Substitutions in a minibinder against RNA polymerase sigma-70

The target was an RNA polymerase sigma-70 subunit from Alphaproteobacteria, possibly a single domain of it. Sigma factors direct bacterial RNA polymerase to promoters.

Target sequence: MGHDVRKELVALLPRMRRFAYSLTGSMEEAEEVLQSACEKALSRLDQFEPGTRLDSWMFQIIRSVRIDRVRYSIRRPASSDPDIAETATFDARTHEQLEARMDLDIIRDEINKLPEEQRAVLALVTIDGMSYQQAADTLGVPIGTIMSRLARARRKLAEAINMPRSGQRGRPSETERTS

Starting binder, 65 residues: MDIDEFEKKNKELQKDFKKNPKKTLKALKKLIKEYREEHGDDIVALFAGIDYLILKLIYGEEVKQ

In silico complex, binder last:
């Protein structure tokens, strides 16, 4: 009876883990959220409606767990430390490789700063690949809300990429001012 | 290519994304470059570029292992 659901849950683990990571910004926290969500799902299996999408149901539970953890934890926004001490060892990298890594670091940091509702939509649509309607059904909001939240998230990320690079429009020539 | 054609091709690529993320990332990068060469950096190109970076960040690390 519960065998097929458990098999489906195991098949969903990579997607669920990725979604939890997208929401938390920390692999350690993502695993804790994922574990809590799985425990809640197993305790509520009789509430899962056969014929509906198990992935949507699990994403709802994961998001709820994350929101509850944030509400009961009065702490600074996480984005604390990307544990990447070994990524700094490179001796022969080109400027192109360094520039590409800077863009990815900027994107990571800005995703961690997004409001929760924008982050959730980004994680469902851009990262997991849900349609706008599937994301709307999962989050319980109108499809237009999905579209507007996604646009705001993309705009914030685009601005962050452009601002750090663009300091070249500096000052007018100083030669006119020396007199 | 116009905006409707770009969006259709982008959707088709994303359907297959989970099957082969590395190949799909390459195809998406090429599609965006082709669009930009004709239309420049309009809002469509900008948003597609942002999505590409997000997908590379999330799925690219899985491939590099």
């Amino acid at each position: 009876m519960g065998h097929d659901v458990r098999k489906e849950l195991v098949a969903l683990l990579p997607r669920m883990r990725r979604f939890a990571y997208s929401l938390t910004g920390s692999m350690e926290e993502a695993e804790e959220v994922l574990q809590s969500a799985c425990e809640k799902a197993l305790s509520r299996l009789d509430q899962f409606e056969p014929g509906t999408r198990l992935d949507s149901w699990m994403f709802q539970i994961i998001r709820s767990v994350r929101i509850d953890r944030v509400r009961y934890s009065i702490r600074r926004p996480a984005s604390s430390d990307p544990d990447i001490a070994e990524t700094a060892t490179f001796d022969a990298r080109t400027h192109e490789q360094l520039e590409a890594r800077m863009d990815l670091d900027i994107i990571r940091d800005e995703i961690n700063k997004l409001p929760e509702e924008q982050r959730a939509v980004l994680a469902l649509v851009t990262i997991d690949g849900m349609s706008y309607q599937q994301a709307a059904d999962t989050l319980g909001v109108p499809i237009g809300t999905i579209m507007s939240r996604l646009a705001r998230a993309r705009r914030k990320l685009a601005e962050a990429i452009n601002m750090p690079r663009s300091g070249q429009r500096g000052r007018p020539s100083e030669t006119e001012r020396t007199s | 290519m116009d905006i409707d054609e770009f969006e259709k091709k982008n959707k088709e690529l994303q359907k297959d994304f989970k099957k082969n993320p590395k190949k799909t990332l390459k195809a998406l990068k090429k599609l965006i470059k082709e669009y930009r060469e004709e239309h420049g950096d309009d809002i469509v190109a900008l948003f597609a570029g942002i999505d590409y970076l997000i997908l590379k960040l999330i799925y690219g690390e899985e491939v590099k292992q």

The site was a helical surface of the target, combining nonpolar residues such as L104, I107, I111, I127 and L157 with T126 and several arginines. The starting binder engaged it mainly through helix 3. All structures and outcomes below were predicted by computation, and none was checked by experiment.

1. I to E at position 43, in binder helix 3, had a strongly positive predicted effect. I43 had made no stable contact, whereas E43 formed a salt bridge with target R155, and this charge pairing probably drove the gain. The binder also moved: its E61 and E62 reached target Y21 and R18, while its Y59 left R18 and its L55 left target T126. This variant became the current lead.

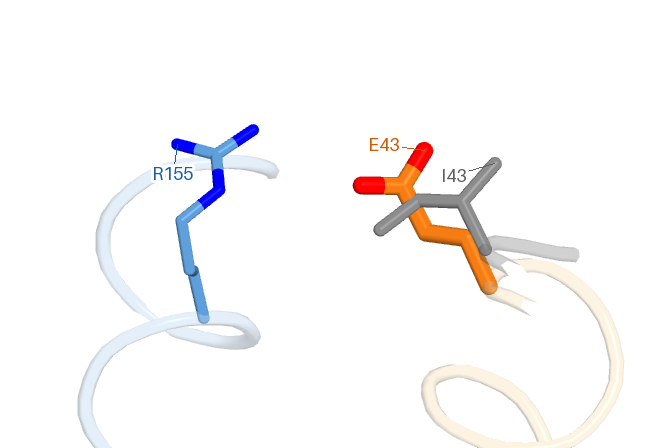
I to E at position 43 beside target R155, with the old side chain gray, the new one orange and the target blue. In every panel, a dashed line is a polar contact in that particular model; the discussion ignores those that don't recur across predictions.

2. With K to Q at position 11, in helix 1, predicted affinity was much lower than for the current lead. Neither side chain touched the target consistently. Elsewhere, binder Y59 returned to target R18, while binder E61 and E62 lost their packing. The contacts offered no clear reason for so large a drop, and the substitution was set aside.

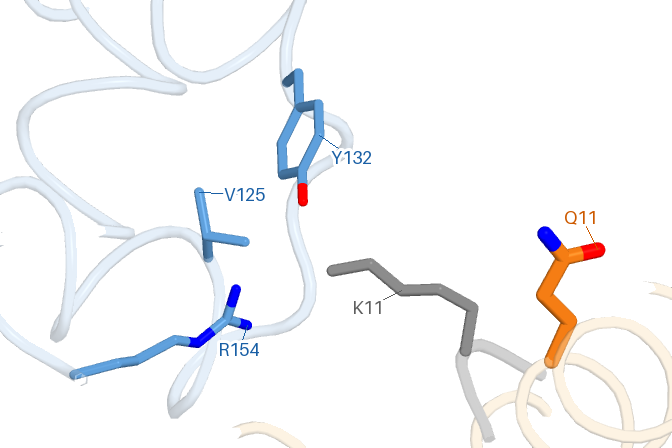
K to Q at position 11, with target V125, Y132 and R154.

3. G to L at position 49, in helix 3, gave a far poorer predicted binder. The leucine reached target I161, where glycine had made no lasting contact, but the binder shifted and its E61 and E62 came away from target Y21 and R18. The added bulk may have disturbed the seating of the helix, outweighing a new hydrophobic contact. G49 was kept.

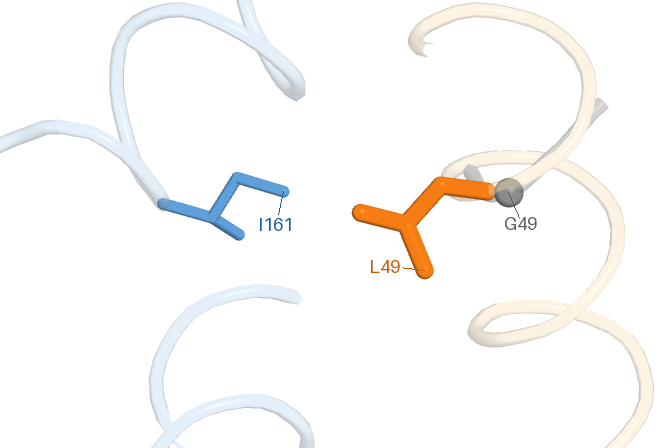
G to L at position 49, with target I161.

4. Q to N at position 14, in helix 1, reduced predicted binding. Q14 had grazed target T126, and asparagine, one methylene shorter, apparently could not reach it. Binder E61 and E62 again lost their packing, so the cost may not have been purely local. The current lead stayed as it was.

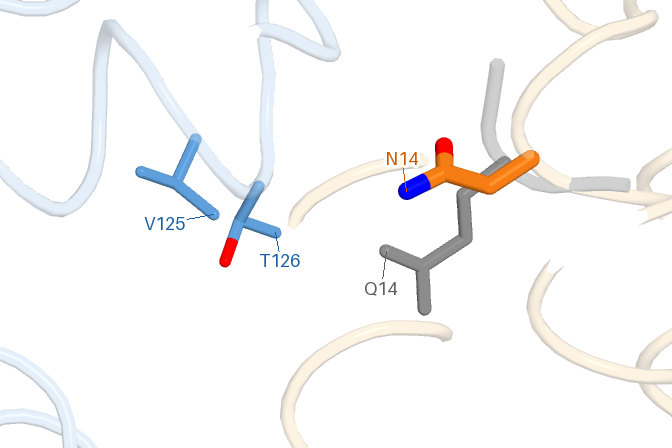
Q to N at position 14, with target V125 and T126.

5. K to Q at position 11 was combined with Q to N at position 14, and the predicted effect was negative. Neither new residue held a contact with the target. Binder L55 and Y59 regained target T126 and R18, while binder E61 lost target Y21. The pair cost less than Q11 alone, which the contacts did not explain, and it was discarded.

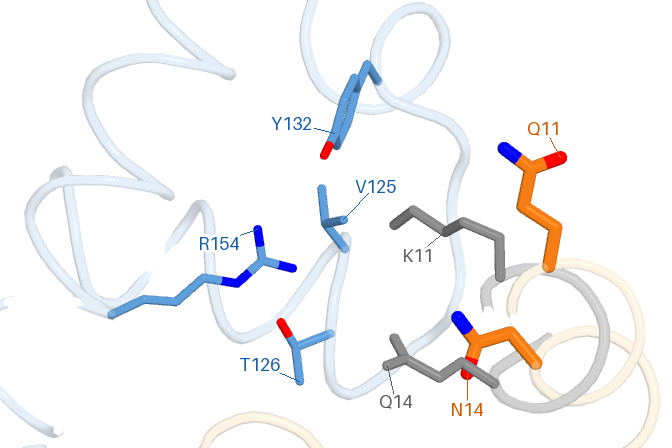
K to Q at position 11 and Q to N at position 14, with target V125, T126, Y132 and R154.

6. K to Y at position 18, in helix 1, improved predicted binding. The lysine had hydrogen-bonded to the backbone of target D128 but held a positive charge near target R15. Tyrosine instead lay against target R18 and I127, hydrogen-bonding to R18 and the I127 backbone. Relief of repulsion and the new ring packing plausibly both contributed. This variant, carrying E43 and Y18, became the current lead.

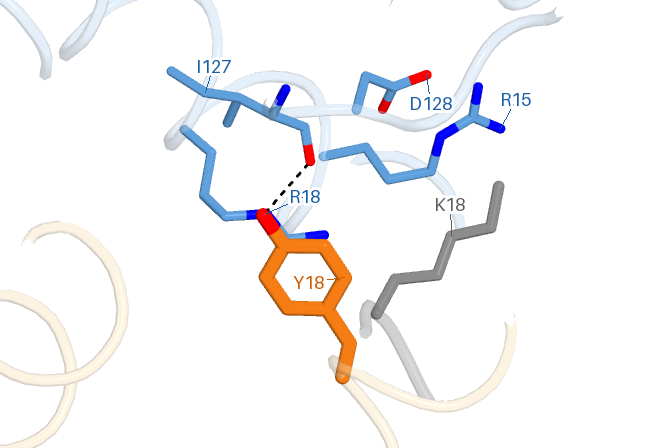
K to Y at position 18, with target R15, R18, I127 and D128.

7. K to Q at position 11 together with I to V at position 54 produced a better predicted binder. In helix 3, the smaller V54 kept target T126 and I127, gave up L122 and L157, and picked up I111. Q11 remained out of contact, and binder Y18 lost its hydrogen bond to target R18. Valine may have fitted this nonpolar patch better, but it was never tried alone, so neither substitution could be credited. Both entered the current lead.

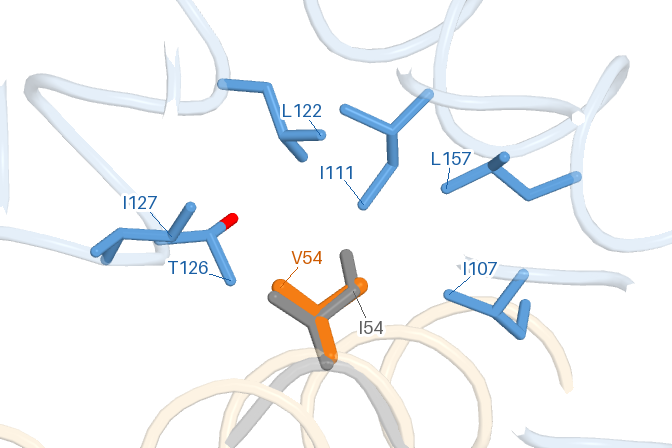
I to V at position 54, with target I107, I111, L122, T126, I127 and L157.

8. Y to S at position 18 with L to R at position 55 sharply reduced predicted binding. Serine only brushed target D128, giving up the ring's contacts with target R18 and I127. In helix 3, where leucine had made only glancing contact, R55 hydrogen-bonded to the backbone of target T126, and the binder changed position. Lost packing or added positive charge at an arginine-rich site could each have been responsible. Neither substitution was kept.

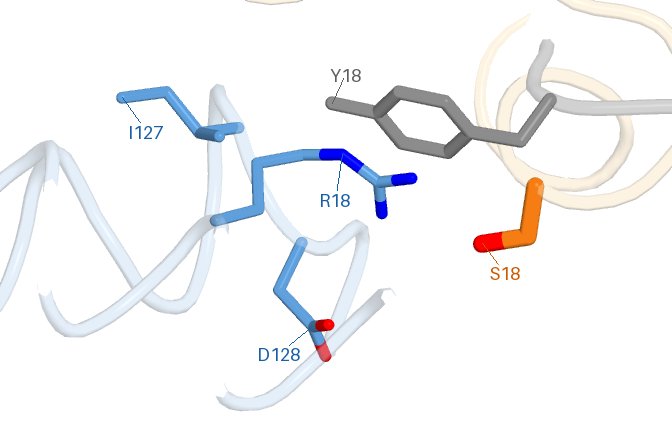
Y to S at position 18, with target R18, I127 and D128.

9. Y to K at position 18, a return to the starting residue, was expected to hurt binding greatly. Lysine recovered its hydrogen bond to the backbone of target D128, but lost target R18 and I127 and again sat near the like charge of target R15. This agreed with variant 6, and Y18 stayed.

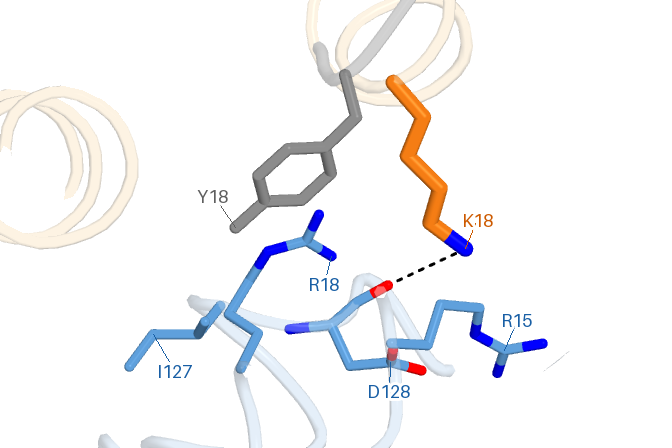
Y to K at position 18, with target R15, R18, I127 and D128.

10. For F to W at position 47 with L to M at position 53, both in helix 3, predicted affinity was far lower. F47 had rested against target A151, R154 and R155, whereas tryptophan kept only R154. Position 53 traded nonpolar target I107 for acidic D103. The binder moved, and its E43 lost the salt bridge to target R155. That loss probably mattered, though it could not be assigned to either substitution. Both were dropped.

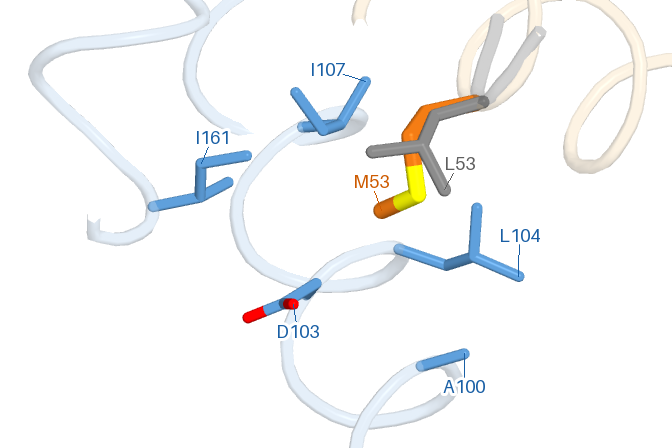
L to M at position 53, with target A100, D103, L104, I107 and I161.

11. L to K at position 55 had a strongly negative predicted effect. Leucine had lightly touched target T126 and I127. Lysine hydrogen-bonded to the T126 backbone, but the binder settled differently, separating its Y18 from target R18 and its Q65 from target M27. Together with variant 8, this suggested that a long, positive side chain here displaced the binder. L55 was retained.

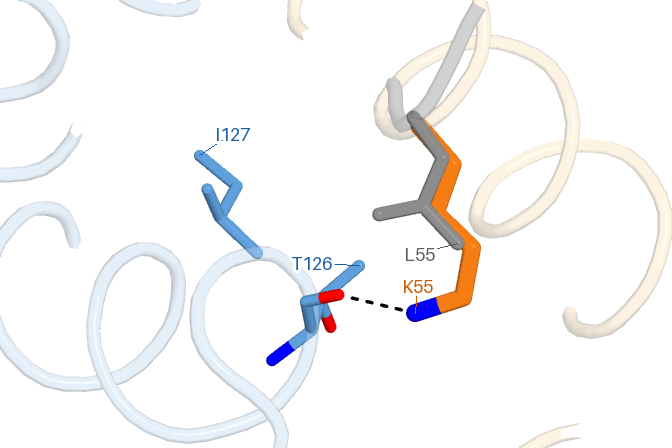
L to K at position 55, with target T126 and I127.

12. A to E at position 27, in helix 2, left predicted binding essentially unchanged. Neither residue engaged the target, which probably explained why the new charge mattered so little. The current lead kept A27.

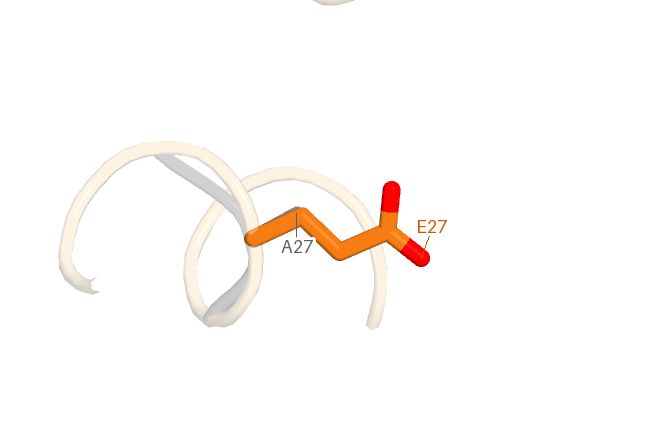
A to E at position 27, with no target residue near enough to be drawn.

13. F to M at position 47 yielded a poorer predicted binder. Methionine stayed against target R154 but lost A151 and R155, as tryptophan had. The size and flat shape of the phenyl ring seemed to suit this surface better than a flexible chain, and F47 was kept.

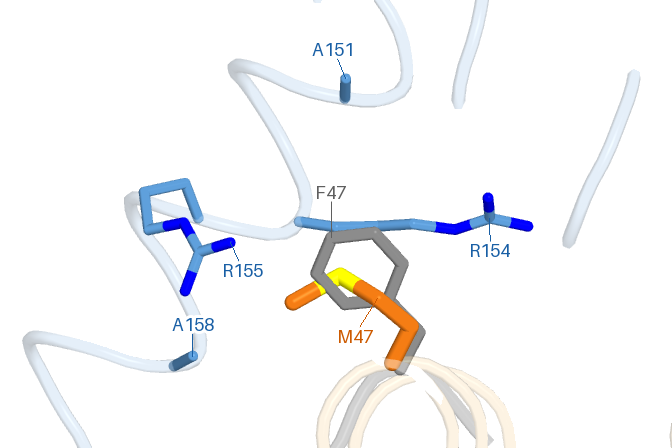
F to M at position 47, with target A151, R154, R155 and A158.

14. Y to Q at position 18 lowered predicted affinity. Glutamine touched target R15 and hydrogen-bonded to target R18 and the backbones of I127 and D128. These polar contacts apparently did not make up for the ring's packing against R18 and I127, and the substitution was not adopted.

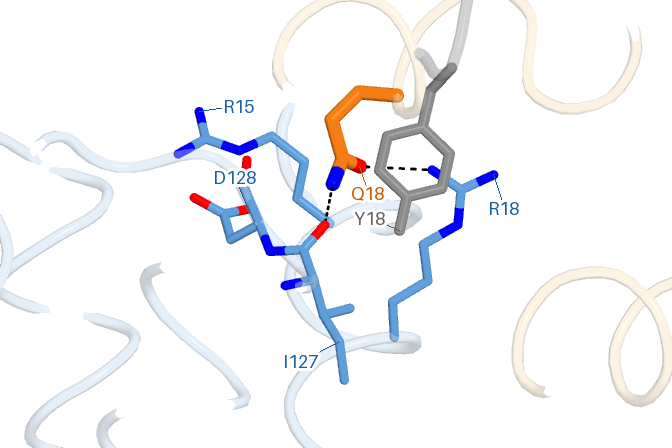
Y to Q at position 18, with target R15, R18, I127 and D128.

15. Y to E at position 18 was expected to hurt binding. Glutamate lay against target R15 without forming a salt bridge and lost the tyrosine's contacts, although binder F17 reached target R18. It cost less than lysine had, consistent with positive charge being unfavorable here, but negative charge did not appear to replace the ring. The current lead was unchanged.

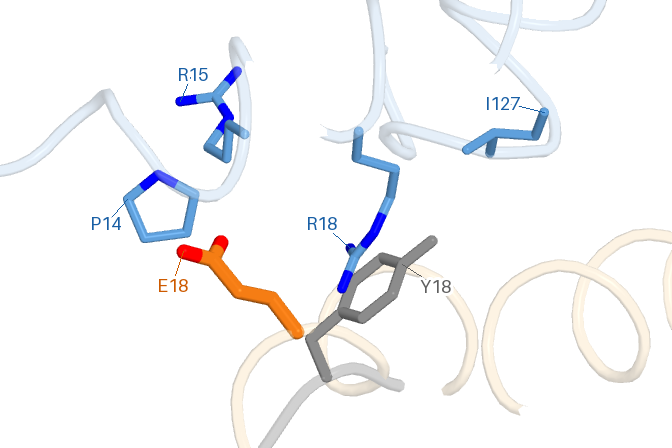
Y to E at position 18, with target P14, R15, R18 and I127.

The best design overall was variant 7, a far better predicted binder than the start, with a confidently modelled interface. It carried K to Q at position 11, K to Y at position 18, I to E at position 43 and I to V at position 54.

Final sequence: MDIDEFEKKNQELQKDFYKNPKKTLKALKKLIKEYREEHGDDEVALFAGIDYLVLKLIYGEEVKQ

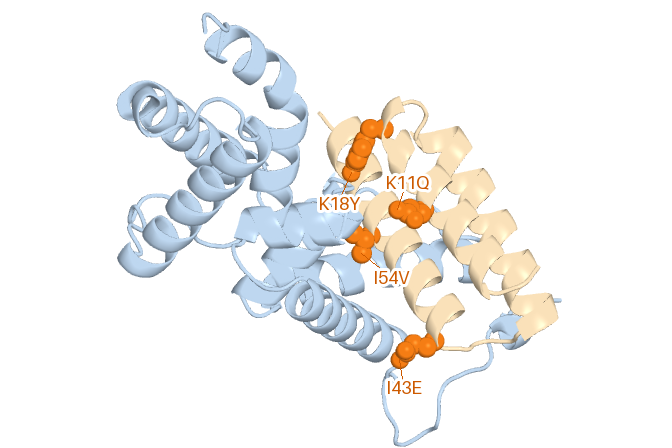
The final complex, with the target pale blue, the binder pale orange and the side chains that differ from the start as orange spheres.

For this target, the predictions favored a nonpolar face on binder helix 3. L46 and I50 covered the area around target A158, L53 and L57 met target I107, and V54 and I58 met target I127. Acidic binder residues paired with the surrounding target arginines: E43 with R155, D51 with R154, E61 with R108 and E62 with R18, although only E43 was examined by substitution. Two aromatic residues were preferred over every alternative tried: phenylalanine at position 47, spanning target A151, R154 and R155, and tyrosine at position 18, against target R18 and I127.

The predictions disfavored positive charge at binder positions 18 and 55, a bulky leucine at 49 and a shorter side chain at 14. Q11 appeared in an improved variant only alongside V54. New hydrogen bonds or hydrophobic contacts were no guarantee of higher predicted affinity when they displaced existing packing.